The target, a DivIVA domain-containing protein from Actinomycetes: MSTGEDLATRKIPRSSTGYDRVEVDAFLARAAANLDGRGAMTSTEVRNTRFSTTSGLLGRGYQVQAVDALLDDLEQELRFRGR

The starting antibody Fv, with each chain numbered sequentially: VH: QVQLTESGPGLVAPSQSLSITCTVSGFDLSLIAVHWVRQPPGKGLEWLVVILISGSTAYNSALKSRLSISKDNSKSQVFLKMNSLQTDDTAMYYCARIGKVSYWGQGTTLTVSS VL: DIELTQSPATLSVTPGDSVSLSCRASQSVSDYLHWYQQKSHESPRLLIKYASSLVSGIPSRFSGSGSGTDFTLSINSVETEDFGMYFCQQGKTARFTFGGGTKLEIK

In silico complex, binder last:
């Protein structure tokens, strides 16, 4: 089971105020593709990634803490690989 | 919501082996790195080992001949083993997610004594 | 491996004093230096990430500075709940290390 497959199939908790799901999904799709091969994504790029937040009763995003933890551990994985 | 909970034997004789388990809840273990850190009574924190999201590991250089880490993503469990215990391995053992979002377990005490 | 040397080992202060704690790395860790607080009988709590970024929910009297090999944690006007242990931790390499700690205690 590859790290890229794990990222592509993950479920992230939702929150009424959280990170924009379209932005997060796009980033994680790119991250998954890069982790399964020789990608250009770096730990610094992951560290510097920012997402828009949603607000309001009808808006739903990804829980901020869950996304931040995932990004942190993705950054650490890339640093382990020398990227 | 994220919780890490350590469980271990408490008291072990010298020369025996330690096995402790970290149970992770509140997020998918396959998507986090988990660290073990110990703290002897009245002393500082000593980093022991990490298991990364890929399953790759890195060990404290001074201890790596005695340490091993593994995990079972389906059970949300991380396992630490340490061989050839000495009395100076007596410490609080923590499992933790270390980084800009930090979660630590409450720790489990290991006493190595005859 | 990267050693982190914290000084002083103990700081004895009166509430209201301002203090600085030092962490020196044996080789550059860039800004991959983080600060933890540990109160008696508790797990460590992250205060400062990446040398100078205050963690959400941590009082603004805490601040961090430095890069490379020399780092400082500052507490402006120490409060009684601030007494305890402070550790620096480097995350530059796959093998993390902690400093030996500084004990902040009441004079």
């Amino acid at each position: 089971m590859s790290t890229g497959e794990d990222l592509a199939t993950r479920k992230i908790p939702r929150s009424s105020t959280g990170y924009d799901r379209v932005e997060v999904d796009a980033f994680l799709a790119r991250a998954a593709a890069n982790l399964d091969g020789r990608g250009a994504m770096t730990s610094t790029e992951v560290r510097n990634t920012r997402f828009s937040t949603t607000s309001g009763l009808l808006g739903r995003g990804y829980q901020v803490q869950a996304v931040d933890a995932l990004l942190d551990d993705l950054e650490q994985e890339l640093r382990f690989r020398g990227r | 919501q994220v919780q890490l909970t350590e469980s271990g034997p408490g008291l072990v004789a010298p020369s025996q082996s330690l096995s402790i388990t970290c149970t992770v809840s509140g997020f998918d273990l396959s998507l986090i790195a988990v660290h073990w850190v110990r703290q002897p009574p009245g002393k500082g924190l000593e980093w022991l080992v990490v298991i990364l999201i890929s399953g790759s590991t890195a060990y404290n250089s001074a201890l790596k001949s005695r340490l091993s880490i593994s995990k079972d993503n389906s059970k949300s469990q991380v396992f630490l083993k340490m061989n050839s215990l000495q009395t100076d391995d007596t410490a609080m053992y923590y499992c933790a997610r270390i980084g800009k979002v930090s979660y630590w377990g409450q720790g489990t005490t290991l006493t190595v004594s005859s | 491996d990267i050693e982190l040397t914290q000084s002083p080992a103990t700081l004895s202060v009166t509430p209201g004093d301002s203090v600085s704690l030092s962490c020196r790395a044996s080789q550059s860790v860039s800004d991959y230096l983080h600060w933890y607080q540990q109160k008696s009988h508790e797990s460590p709590r992250l205060l400062i990430k990446y040398a100078s970024s205050l963690v959400s929910g941590i009082p603004s009297r805490f601040s961090g500075s430095g890069s490379g090999t020399d780092f400082t944690l500052s507490i402006n006007s120490v409060e009684t709940e601030d007494f305890g242990m402070y550790f620096c931790q480097q995350g530059k390499t796959a093998r993390f290390t902690f400093g030996g700690g500084t004990k902040l205690e009441i004079k």

The site is mainly the target's helical stretch from Q65 to R81, with T3, D6, L7, R10 and R47 alongside. The heavy-chain loops meet its acidic D72, D73 and E77, as well as Q76 and F80, while the light-chain loops reach R47, E75 and R79. All structures and mutation effects here are computed, not measured. Each mutant is built on the baseline, the best design so far.

## Heavy-chain 33 and 56

With heavy-chain A to Y at position 33 and S to N at position 56, the baseline is predicted to remain the better binder by far. Y33 keeps alanine's backbone hydrogen bond to target D73 and adds contacts with D73, Q76 and E77. However, N56 lets go of F80, and heavy-chain I53 loses T3 and E77. The bulky ring may displace its neighbors.

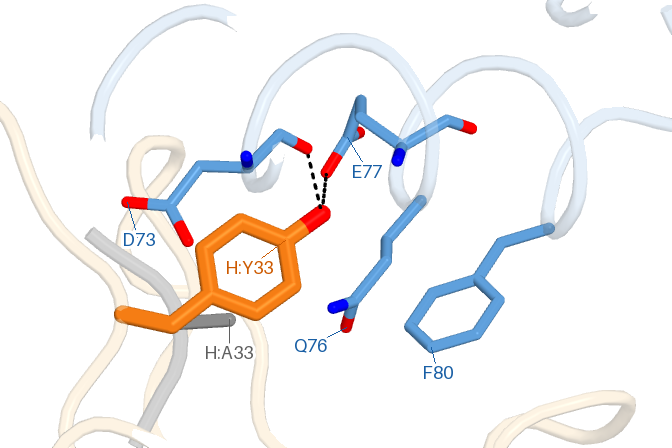
Heavy-chain A to Y at position 33 with target D73, Q76, E77 and F80; close-ups show old side chains in gray, new ones in orange and target residues in blue. Throughout, dashed lines are the polar contacts of just the one model drawn; the text goes by what most predictions agree on, which may be fewer bonds.

## Heavy-chain 52 and 53

Heavy-chain L to A at position 52 and I to K at position 53 sharply decrease predicted affinity. L52 lies against target Q76 and F80, and I53 against T3, D73 and E77. The mutant cannot be placed reliably, so I can only suspect that it misses this hydrophobic bulk.

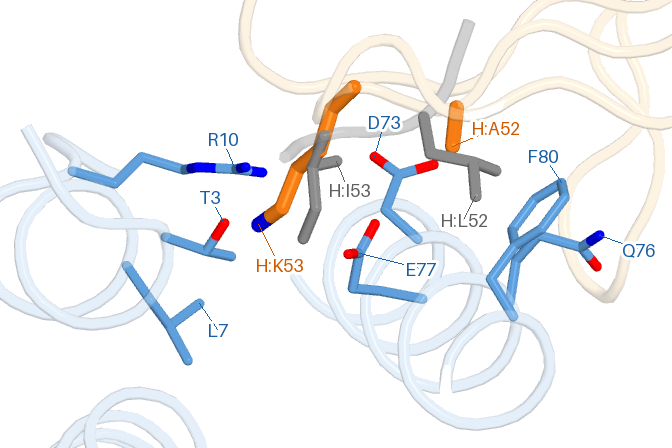
Heavy-chain L to A at position 52 and I to K at position 53, with target T3, D73, Q76, E77 and F80.

## Heavy-chain 98 and light-chain 92

Heavy-chain I to Y at position 98 with light-chain K to E at position 92 is a predicted setback. Y98 engages target Q76, where isoleucine has no stable contact, and E92 adds a salt bridge to R79. But heavy-chain R97 loses its packing and salt bridge with D72, which may outweigh both gains.

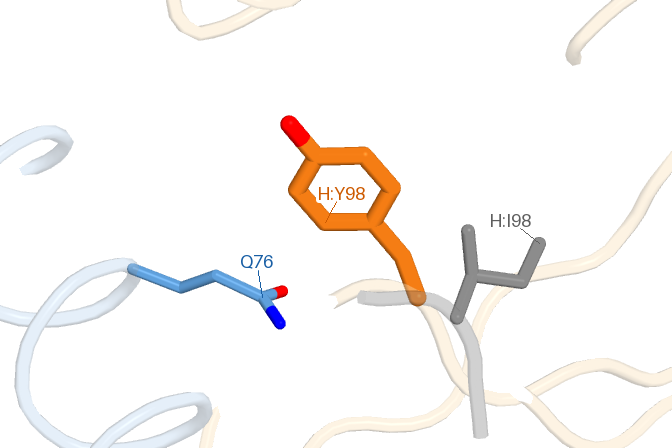
Heavy-chain I to Y at position 98, with target Q76.

## Light-chain 31 and 96

Light-chain D to N at position 31 and F to K at position 96 are expected to make little difference to binding. Neutral N31 gives up the salt bridge to target R47, but light-chain Y32 gains a hydrogen bond there, perhaps compensating. Either residue at 96 only grazes Q76.

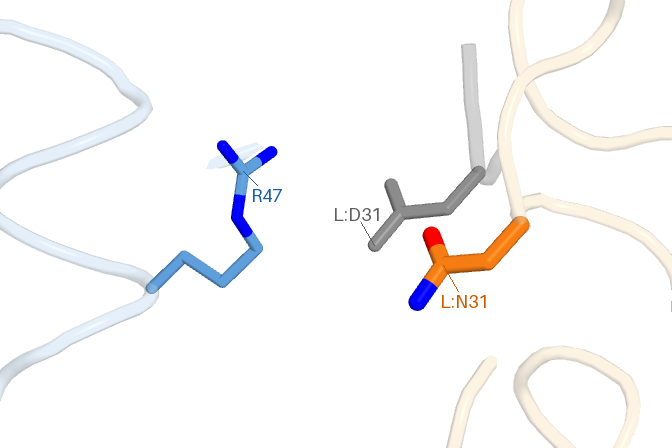
Light-chain D to N at position 31, with target R47.

## Heavy-chain 52 and 99

In the modelled complex, heavy-chain L to Y at position 52 with G to R at position 99 binds less favorably than the baseline. Y52 adds target E77 to leucine's contacts. Where glycine only brushes D72, R99 forms salt bridges with D72 and E75 and hydrogen-bonds to Q76. It also approaches the positive R79, and heavy-chain contacts with L7 and F80 are lost at positions 31 and 56, suggesting repulsion or crowding.

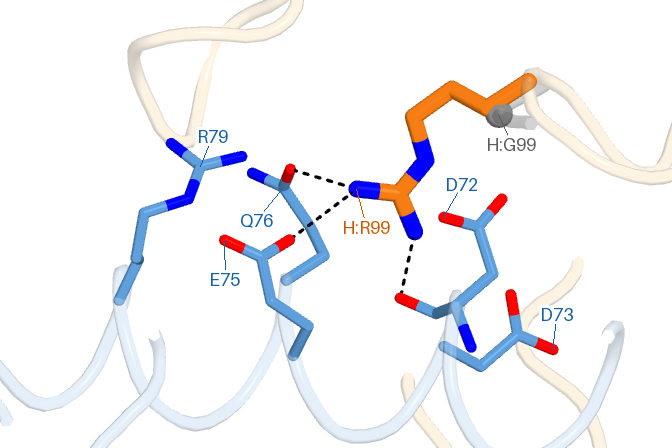
Heavy-chain G to R at position 99, with target D72, D73, E75, Q76 and R79.

## Heavy-chain 33 and 57

The predicted consequence of heavy-chain A to V at position 33 and T to N at position 57 is stronger binding. V33 keeps the backbone bond to target D73 and now rests against it, while position 57 stays at the fringe of F80. Heavy-chain L52 gains E77, though some packing is lost elsewhere. A compact side chain plausibly suits 33, but the credit cannot be divided. Both mutations enter the baseline.

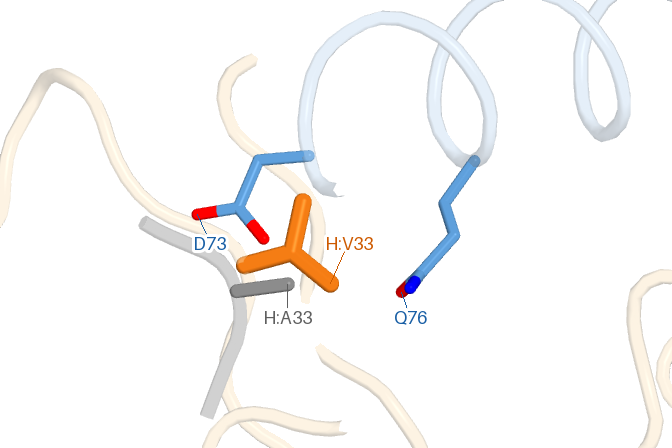
Heavy-chain A to V at position 33, with target D73 and Q76.

## Heavy-chain 98 and light-chain 50

If heavy-chain I to S at position 98 and light-chain Y to R at position 50 go ahead, the baseline is expected to bind far better than the mutant. S98 retains the backbone bond to target Q76 that I98 now makes. R50 loses tyrosine's hydrogen bond to E75 and sets a positive charge beside R47, a likely repulsion. Heavy-chain V33 also loses its bond to D73.

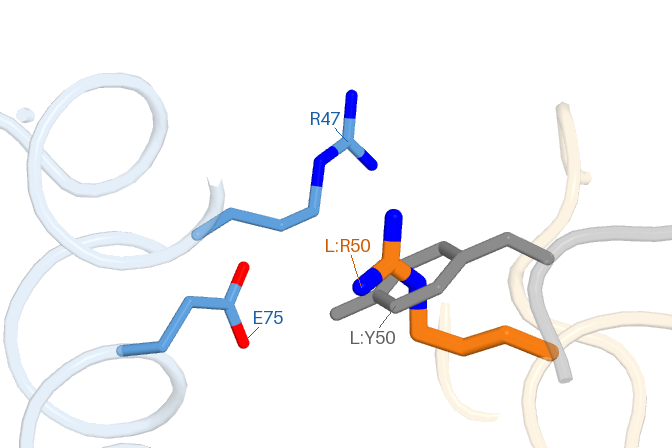
Light-chain Y to R at position 50, with target R47 and E75.

## Heavy-chain 31 and 98

Heavy-chain L to S at position 31 and I to L at position 98 increase predicted affinity. L31 leans on target D6, L7 and R10; S31 concentrates on R10 and hydrogen-bonds to it, a good use for a hydroxyl. L98 preserves the backbone bond to Q76. Heavy-chain S30 picks up D6, I53 regains T3, and K100 bonds to the D68 backbone. Both mutations are carried forward.

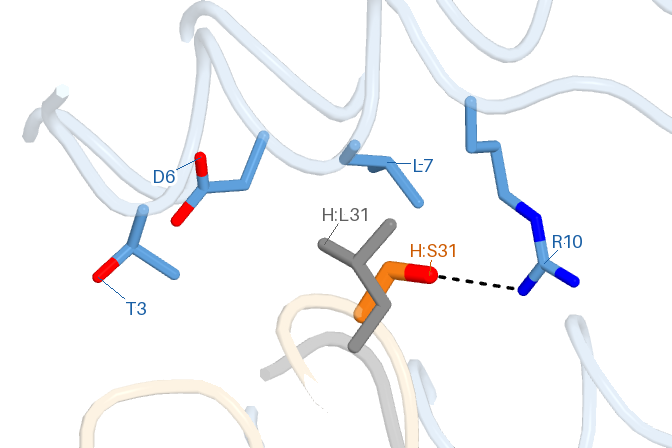
Heavy-chain L to S at position 31, with target T3, D6, L7 and R10.

## Heavy-chain 33 and 54

Heavy-chain V to G at position 33 with S to R at position 54 is a large predicted setback. G33 keeps its backbone bond but no longer packs against target D73. R54 abandons serine's hydrogen bonds to E77, reaching L35 and D36 while nearing the like-charged R81. Heavy-chain H35 also loses Q76. The new salt bridge to D36 seems poor compensation.

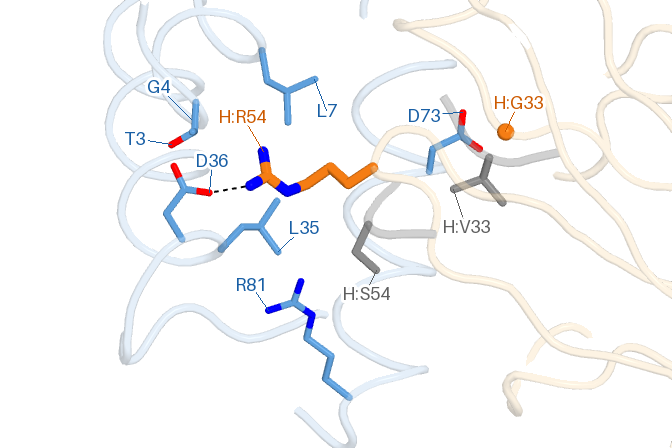
Heavy-chain V to G at position 33 and S to R at position 54, with target L35, D36, D73 and R81.

## Heavy-chain 33 and light-chain 50

Heavy-chain V to P at position 33 and light-chain Y to F at position 50 are expected to impair binding severely. No trustworthy arrangement of the complex emerges. Proline lacks the amide hydrogen that probably bonds to target D73, and phenylalanine lacks the hydroxyl for E75, so either could be responsible.

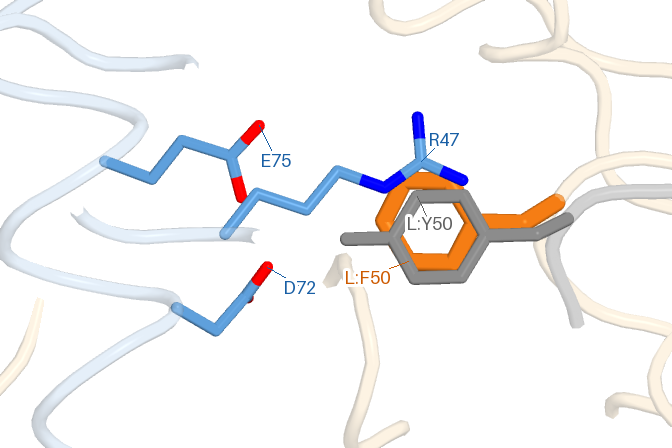
Light-chain Y to F at position 50, with target R47, D72 and E75.

## Heavy-chain 32 and 33

In the modelled complex, heavy-chain I to A at position 32 with V to A at position 33 binds more favorably than the baseline. Position 32 is marginal to the interface either way, and A33 keeps both the bond and the packing with target D73. Heavy-chain A58 gains F80, but contacts with E77 and A69 are lost, so the contacts do not readily explain the gain. This pair joins the baseline.

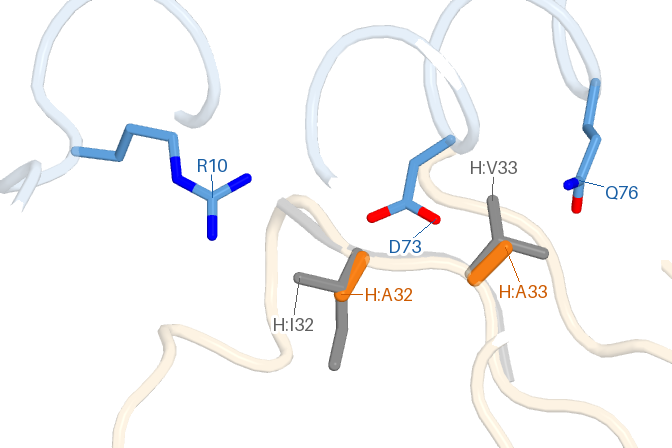
Heavy-chain I to A at position 32 and V to A at position 33, with target R10, D73 and Q76.

## Heavy-chain 30 and 100

The predicted consequence of heavy-chain S to A at position 30 and K to S at position 100 is roughly preserved binding. A30 still touches target D6. S100 loses lysine's D68 contacts and D72 salt bridge, but keeps the backbone bond to D72 and adds another hydrogen bond to it. The charge here appears dispensable, though the baseline stays unchanged.

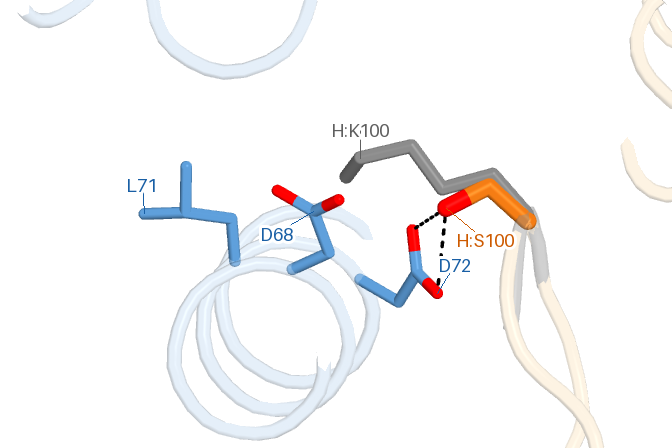
Heavy-chain K to S at position 100, with target D68, L71 and D72.

## Heavy-chain 98 and light-chain 32

If heavy-chain L to H at position 98 and light-chain Y to F at position 32 go ahead, the baseline is predicted to stay far ahead. H98 retains the backbone bond to target Q76. F32 still lies against R79 but, without a hydroxyl, loses the hydrogen bond. Heavy-chain contacts with D6, L7 and D68 also loosen, so the hydroxyl may be only part of the story.

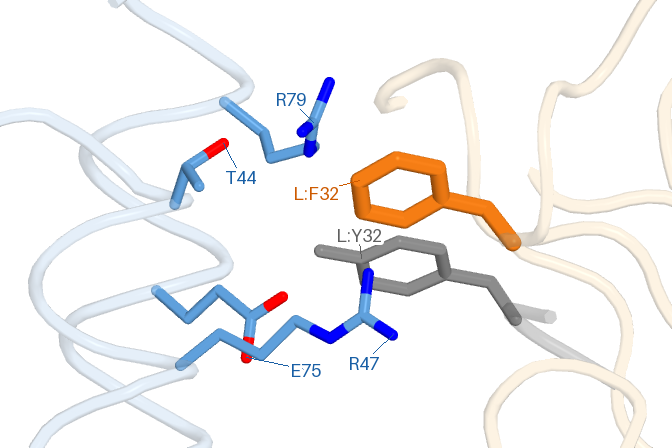
Light-chain Y to F at position 32, with target T44, R47, E75 and R79.

## Heavy-chain 35 and 101

Heavy-chain H to T at position 35 and V to N at position 101 decrease predicted affinity. T35 is apparently too short for histidine's hydrogen bond to target Q76. V101 sits against Q65, D68 and A69 with a backbone bond to D72, whereas polar N101 merely skims Q65 and D72. Heavy-chain L98 loses Q76 too.

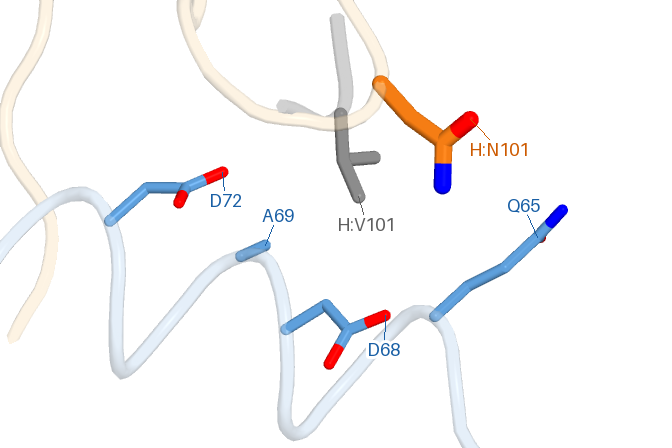
Heavy-chain V to N at position 101, with target Q65, D68, A69 and D72.

## Heavy-chain 52 and 99 again

Heavy-chain L to G at position 52 with G to R at position 99 is a major predicted setback. G52 forfeits leucine's packing on target Q76 and F80. R99 pairs with E75 and bonds to Q76, but again approaches R79, while heavy-chain H35 and L98 lose their bonds to Q76. Arginine may be intruding on an already occupied site.

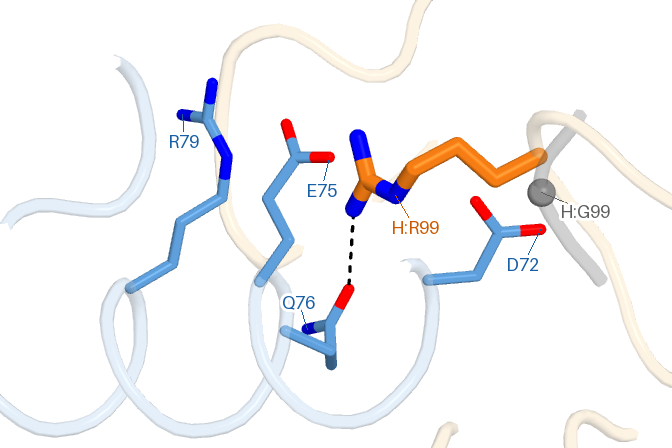
Heavy-chain G to R at position 99, with target D72, E75, Q76 and R79.

## What the target wants

The best design overall carries heavy-chain S31, A32, N57 and L98, with position 33 back at alanine, and is predicted to bind far better than the start.

Its sequence: VH: QVQLTESGPGLVAPSQSLSITCTVSGFDLSSAAVHWVRQPPGKGLEWLVVILISGSNAYNSALKSRLSISKDNSKSQVFLKMNSLQTDDTAMYYCARLGKVSYWGQGTTLTVSS VL: DIELTQSPATLSVTPGDSVSLSCRASQSVSDYLHWYQQKSHESPRLLIKYASSLVSGIPSRFSGSGSGTDFTLSINSVETEDFGMYFCQQGKTARFTFGGGTKLEIK

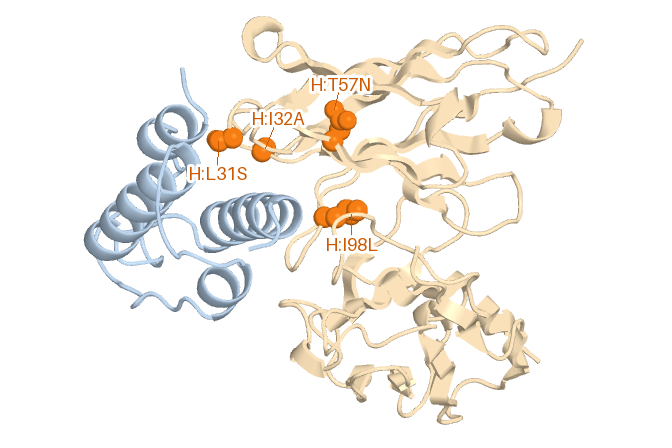
The whole final complex, with the target in pale blue, the binder in pale orange and side chains that differ from the start as orange spheres.

Because mutations come in pairs, single-position preferences are inferences. In the heavy chain, the predictions favor small residues at 31 and 32, with serine at 31 bonding to target R10, and alanine or valine at 33 against D73. They favor aliphatic side chains at 52, 53, 98 and 101, with H35 bonding to Q76, S54 to E77 and R97 pairing with D73. Position 100 accepts lysine or serine facing D72. In the light chain, they favor tyrosines at 32 and 50, whose hydroxyls can reach R79 and E75.

The predictions disfavor tyrosine, glycine or proline at heavy-chain 33, and either shrinking or enlarging heavy-chain L52. They also disfavor arginine at heavy-chain 54 or 99 or light-chain 50: this surface looks acidic, but R81, R79 and R47 lie right beside its carboxylates.